Shaping a minibinder for a Mesorhizobium DUF937 protein

How do you grip an oily surface that offers little charge to steer by? That is the problem posed by our target, a DUF937 domain-containing protein from Mesorhizobium. Its site is rich in leucine and phenylalanine, with glutamines and exposed backbone available for hydrogen bonds.

Here is the target: MGFLDSLQSALQGGQQGGGSNLLADALTSVGGYQGVLAMLQKSGLGDRVESWLSTNAANLPIAPDEIKAALGDQRLQQLASQFGIPLDQVAGVLAQHLPAAVDKASPDGVLATRNS

And here is our starting minibinder, 88 residues long: SMEEASEALLINIALYSILKKASPEEFEELMRLAREEAEESDDVAFFESVKNMLENMHKNGVLPKIPPSDVEEVIKDLKEIVEKKEAQ

Computed backbone of the complex, before any changes:
């Protein structure tokens, strides 16, 4: 049993959907899911955001280049530095995982919010 | 390669979350495993990413339970392992 196996088990076995919860925490430095979604909406990707928040719609895809354009190099570099991963790879992972992560973080169609 | 990048980031996100809350004992055990695997692994880039993440965590003070010298020692060890493998 090795280091990577232990971490992969934590991602898969102990926390179904754990990647979406971990991703929410990881995105705190760039404004959380709400901040990221706001940037996507401002970049003209509101249809994607709506699909991910919808309880009944299939999640529309997003490309890494669309993530880069919406978030910008500064925010992606913050995430890249935080996790030790090159910026292009961060954009790719967000493109791959963000739709499902947002969907799971919004089970009633609304993201959890800190404002009451 | 994109699939590999996805796994590396997700693994480092999980590791970040675990280390942020880790006791000194948990940190030491996890980093012992990381160094052992780094010595044996062909995935030099991944262990460099772990080192880079630890440097960032240390710089930003997100390891509040871990003595700073212990973090610096692990960073130094991972750096040496990565540099040795890159020279091969």
């Amino acid at each position: 049993m090795g280091f990577l196996d232990s971490l992969q088990s934590a991602l898969q076995g102990g926390q179904q959907g754990g990647g979406s919860n971990l991703l929410a925490d990881a995105l705190t430095s760039v404004g959380g899911y709400q901040g990221v979604l706001a940037m996507l909406q401002k970049s003209g990707l509101g249809d994607r955001v709506e699909s991910w928040l919808s309880t009944n719609a299939a999640n529309l895809p997003i490309a890494p280049d669309e993530i880069k354009a919406a978030l910008g190099d500064q925010r992606l570099q913050q995430l890249a530095s935080q996790f030790g991963i090159p910026l292009d790879q961060v954009a790719g992972v967000l493109a791959q995982h963000l739709p499902a992560a947002v969907d799971k973080a919004s089970p009633d169609g609304v993201l959890a919010t800190r404002n009451s | 390669s994109m699939e590999e990048a996805s796994e590396a980031l997700l693994i480092n996100i999980a590791l970040y979350s675990i280390l942020k809350k880790a006791s000194p004992e948990e940190f030491e055990e996890l980093m012992r495993l990381a160094r052992e695997e780094a010595e044996e692994s062909d995935d030099v880039a991944f262990f460099e990413s772990v080192k880079n993440m630890l440097e960032n965590m240390h710089k930003n003070g997100v390891l509040p339970k871990i003595p700073p010298s212990d973090v610096e020692e692990v960073i130094k060890d991972l750096k040496e392992i990565v540099e040795k493998k890159e020279a091969q």

Every structure and binding outcome here is computed, with nothing measured. Each step makes several swaps in the binder and is compared with the parent, the best design so far.

1. We begin with A14E, M31K and S49A, and the variant is predicted to be a severely compromised binder. In the parent, A14 on helix 1 rests against target L11, M31 on helix 2 has no lasting contact, and S49 on helix 3 grazes target F83, G84 and I85. The variant cannot be placed reliably. A charge beside leucine is a plausible cause, though the swaps are not tested separately.

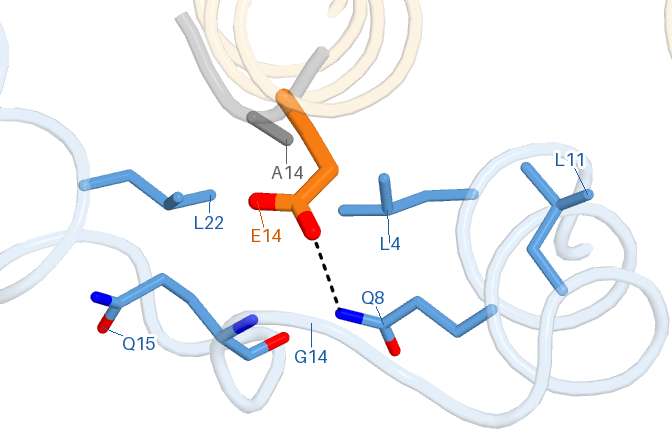
A14E is shown near target Q8, L11 and L22, with the old side chain gray, the new one orange and target residues blue. Throughout, dashed lines are the polar contacts of just the one model drawn; only those that persist from model to model count as bonds in the text.

2. Probably, L9F, S17Q and F47W leave the binder holding far less tightly in the prediction. Binder L9 nestles among target F83, I85, V90 and V93, while binder S17 brushes target L22 and binder F47 meets target F3. Every replacement is larger, so crowding may explain why no dependable arrangement emerges.

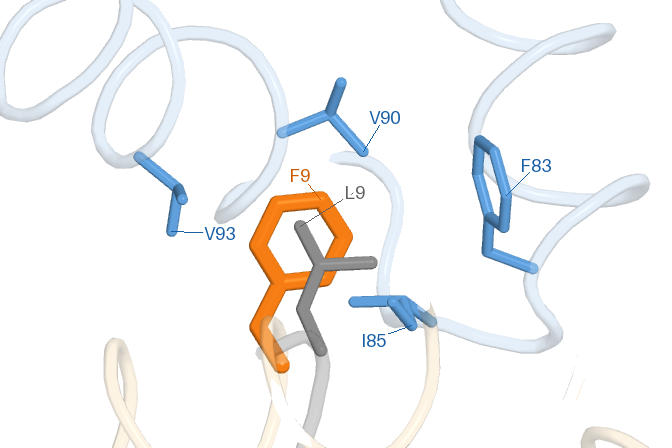
L9F is shown among target F83, I85, V90 and V93.

3. Predicted affinity for the M53E and N56E variant drops sharply. On helix 3, M53 lies against target F83 and N56 against target S81, but where the glutamates sit is uncertain. Methionine suits an aromatic face, whereas a carboxylate would likely shed water there for little return.

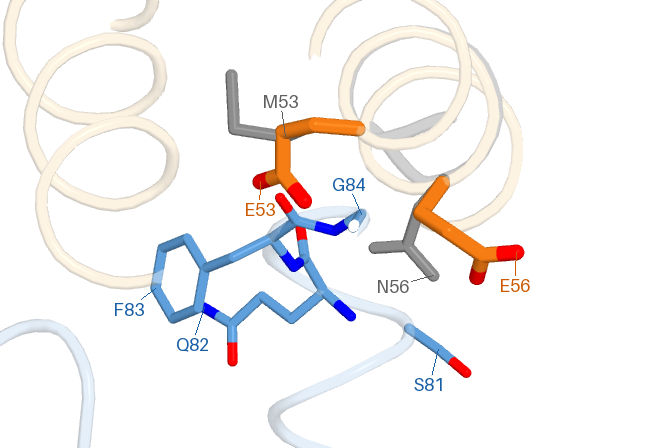
M53E and N56E are laid onto the parent's pose beside target S81, Q82 and F83.

4. The variant with L9F, A14E and S49A is modelled as a compromised binder. It alters the contacts with the hydrophobic cluster around target I85 and with target L11, and has no trustworthy placement. Bulk and buried charge are again suspects, but the contacts do not explain why this loss is milder than in steps 1 and 2.

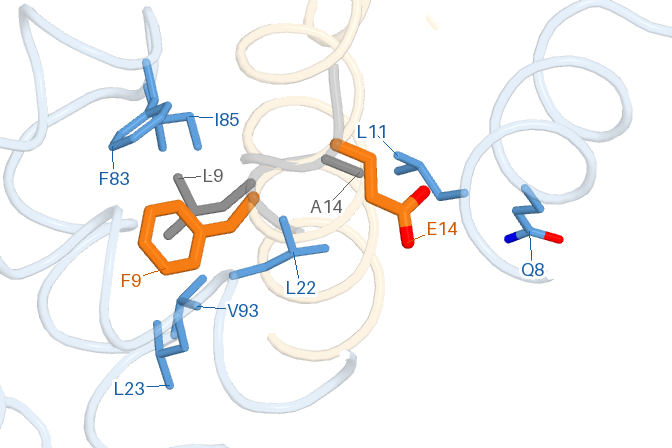
L9F and A14E are shown with target L11, L22, F83 and V93.

5. S6N and L10V are expected to loosen the binder's hold. On helix 1, S6 hydrogen-bonds to target Q96, and L10 leans on target V93 and H97. The new contacts are unclear. Asparagine changes the reach of the polar group, while valine is shorter and less comfortable in a helix, so either could contribute.

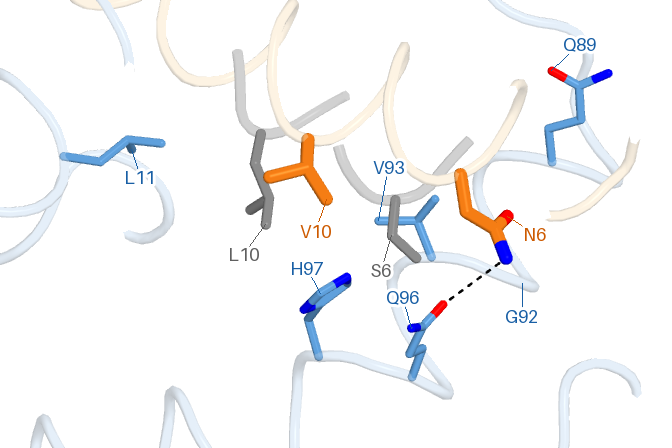
S6N and L10V are shown near target V93, Q96 and H97.

6. With M53V and N56S, predicted affinity goes down, and the binder's position becomes uncertain. The shorter side chains may fail to reach target F83 and S81. The loss is smaller than with glutamates, suggesting that this pair tolerates shortening better than negative charge.

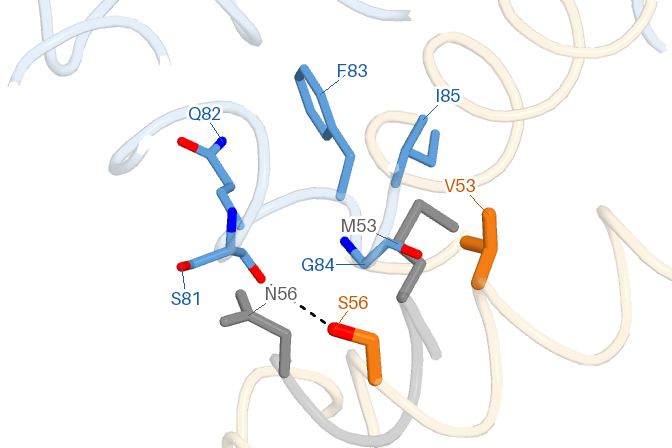
M53V and N56S are shown beside target S81, F83 and G84.

7. The I11L and E37D variant behaves, by computation, as an improved binder. Binder I11 touches target L4, L7 and Q8; the leucine trades target L4 for target L11, which binder L10 now reaches too. On helix 2, D37 keeps the hydrogen bond to the backbone of target F3 but loses target L4. Better packing around target L11 may account for the gain. Both swaps go forward in the new parent.

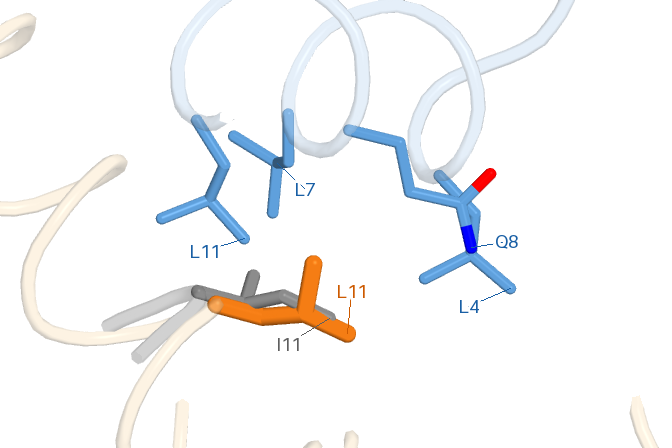
I11L is shown with target L4, L7, Q8 and L11.

8. A14Y and A34Y are predicted to leave the binder gripping much less tightly. The alanines sit directly against target L11 and F3, respectively. A small residue in contact often marks a close approach, so the tyrosines may simply not fit, consistent with the lack of a credible complex.

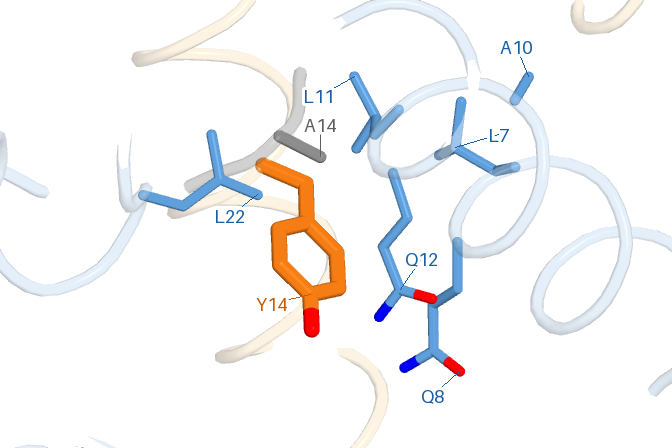
A14Y is shown near target L7, A10, L11 and L22.

9. Computed affinity falls steeply with L33V, F46I and N56Y. In the parent, L33 and F46 flank target F3, F46 also meets target L4, and N56 meets target S81. No clear binding mode remains. The smaller, branched residues could open gaps around target F3, and the tyrosine may be awkward too.

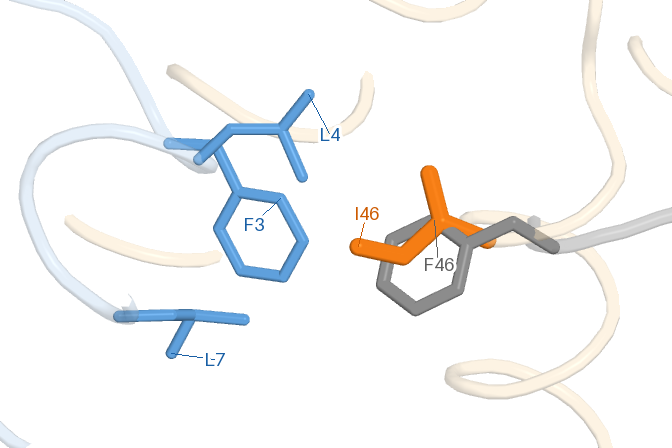
F46I is laid onto the parent's pose beside target F3, L4 and L7.

10. The F46M and N56S variant is modelled as a badly compromised binder, with no reliable geometry to inspect. Methionine stays oily but lacks the flat ring that faces target L4, and serine shortens the reach toward target S81. Ring shape may matter, although N56S also appears in the weaker variant of step 6.

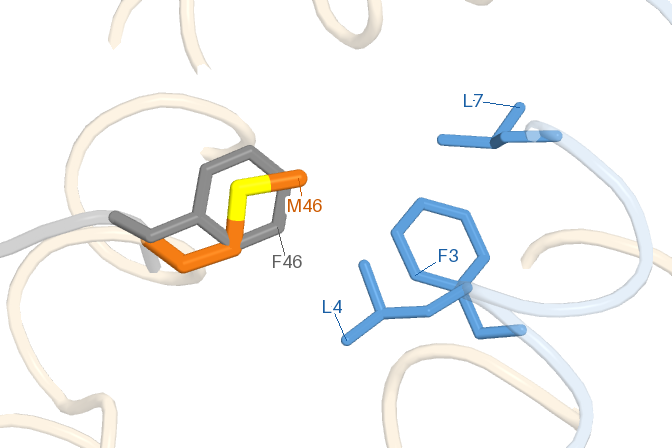
F46M is shown with target F3, L4 and L7.

11. A5L, L11A and N12L are expected to make binding far looser. Binder position 5 loses target Q89, A11 retains only target L7, and L12 cannot make asparagine's hydrogen bond to the backbone of target F83. The binder shifts, parting S6 from target Q96, L9 from target F83 and I13 from target L22. Together, the swaps seem to put helix 1 out of register.

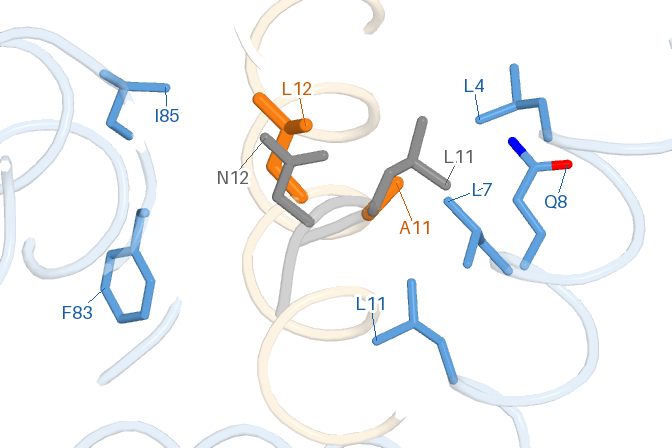
L11A and N12L are shown with target L7, L11, F83 and I85.

12. Predicted affinity plunges with S49F and V50S. Binder S49 only skims target F83, G84 and I85, and binder V50 skims target F3, so the old contacts explain little, and the new ones are undetermined. Perhaps the ring crowds the target's loop, or serine weakens the binder's own core.

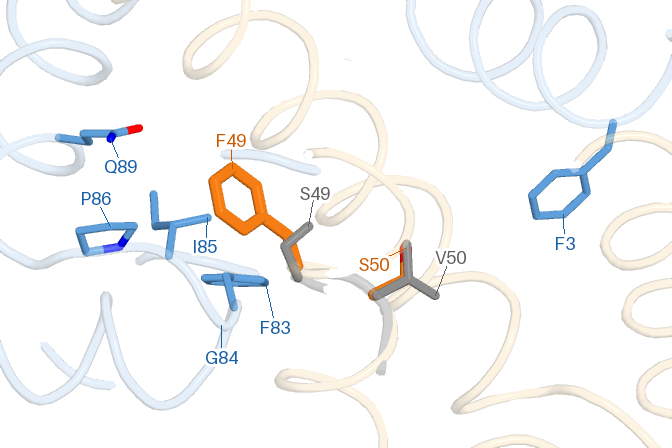
S49F and V50S are shown near target F3, F83, G84 and I85.

13. The variant with E7R, L10F and D37E is predicted to be a greatly improved binder. Unlike the old glutamate, R7 lightly brushes target L4 and Q8. F10 keeps leucine's partners, target L11 and H97, but offers them a broad ring. E37 retains its backbone hydrogen bond and regains target L4, while binder M2 and S6 pick up target V93. Fuller packing is a likely reason, though no single swap can claim it. This becomes the parent.

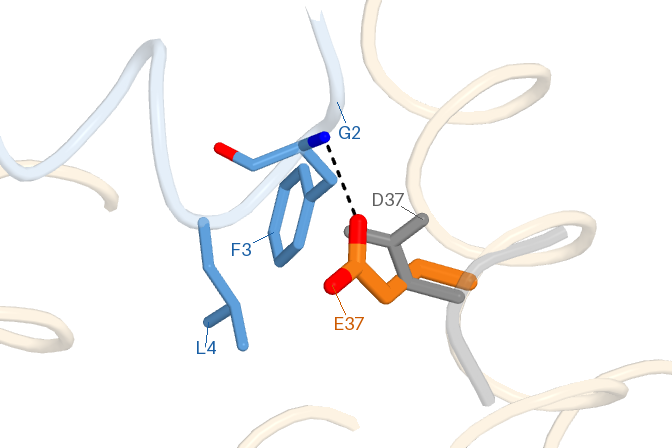
D37E is shown beside target G2, F3 and L4.

14. Y16K and L30F are computed to leave the binder far more loosely attached, in no well-defined position. Binder Y16 covers target Q82 and F83, and binder L30 borders target F3. Lysine replaces an aromatic surface with a charge, while phenylalanine may overfill the pocket for target F3.

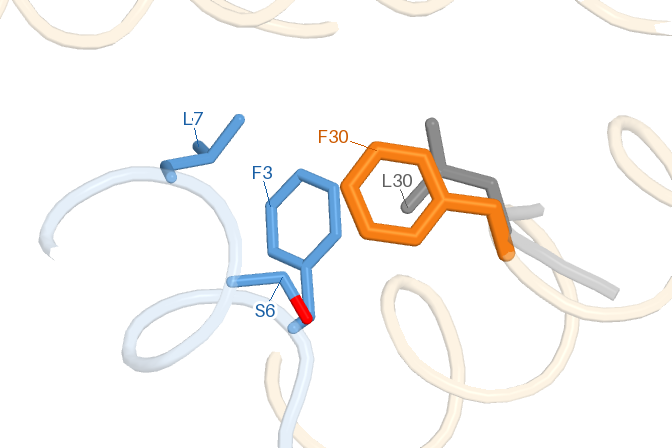
L30F is shown with target F3, S6 and L7.

15. Modelled affinity declines with L11F and Y16M. Binder F11 adds target L4 and Q8, and M16 keeps target Q82 and F83. Binder F10 and I13 even gain target L23, and binder I18 gains target A10. These contacts do not explain the loss, and they remind us that touching more need not mean fitting better.

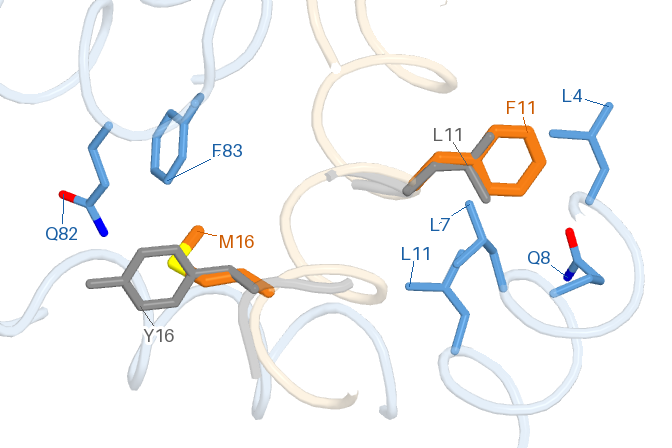
L11F and Y16M are shown with target L4, L7, L11, Q82 and F83.

16. The N12L and L33I variant comes out as a poorer binder in the prediction. I33 still meets target F3, but L12 gives up the hydrogen bond to the backbone of target F83 and merely grazes target F83 and I85. A new bond from binder S49 to the backbone of target G84 apparently cannot compensate. As in step 11, losing N12 is a suspect, though never tested alone.

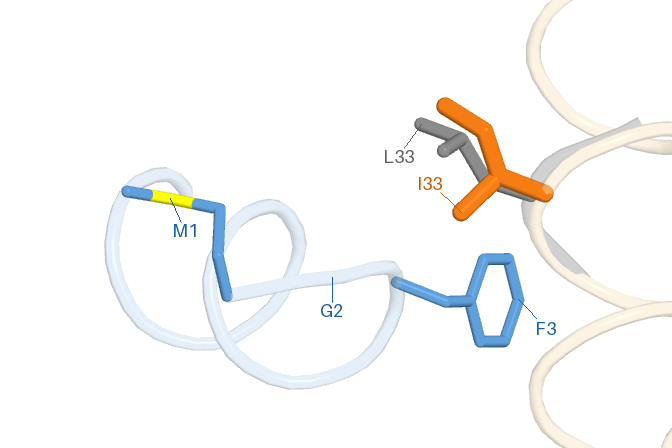
L33I is shown beside target M1, G2 and F3.

The best design overall comes from step 13 and is predicted to bind far better than the start. It carries E7R, L10F and I11L, with position 37 back at glutamate.

Its sequence is: SMEEASRALFLNIALYSILKKASPEEFEELMRLAREEAEESDDVAFFESVKNMLENMHKNGVLPKIPPSDVEEVIKDLKEIVEKKEAQ

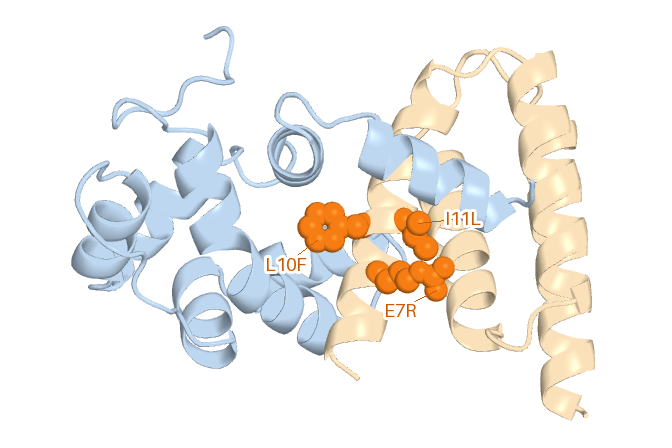
The final complex shows the target in pale blue and the binder in pale orange, with the E7R, L10F and I11L side chains as orange spheres.

So what does this target want? The predictions favor a hydrophobic face on helix 1: L9 and I13 around target F83, F10 and leucine at position 11 against target L11, and L15 against target F3 and L7. They favor a small A14 and an aromatic Y16 on that helix, with M53 and N56 from helix 3 meeting target F83 and S81. Binder L30, L33, A34 and F47 enclose target F3, while F46 covers target L4.

They also favor well-placed polar groups: S6 for target Q96 and H97, N12 for the backbone of target F83, and E37 for the backbone of target F3. Because the swaps come in groups, each preference is an inference. With that caution, the predictions argue against charge at binder positions 14, 16 and 53, extra bulk at 9, 14, 30, 34, 47 and 49, losing the ring at 46, and trading a hydrogen bond to the target's backbone for more grease.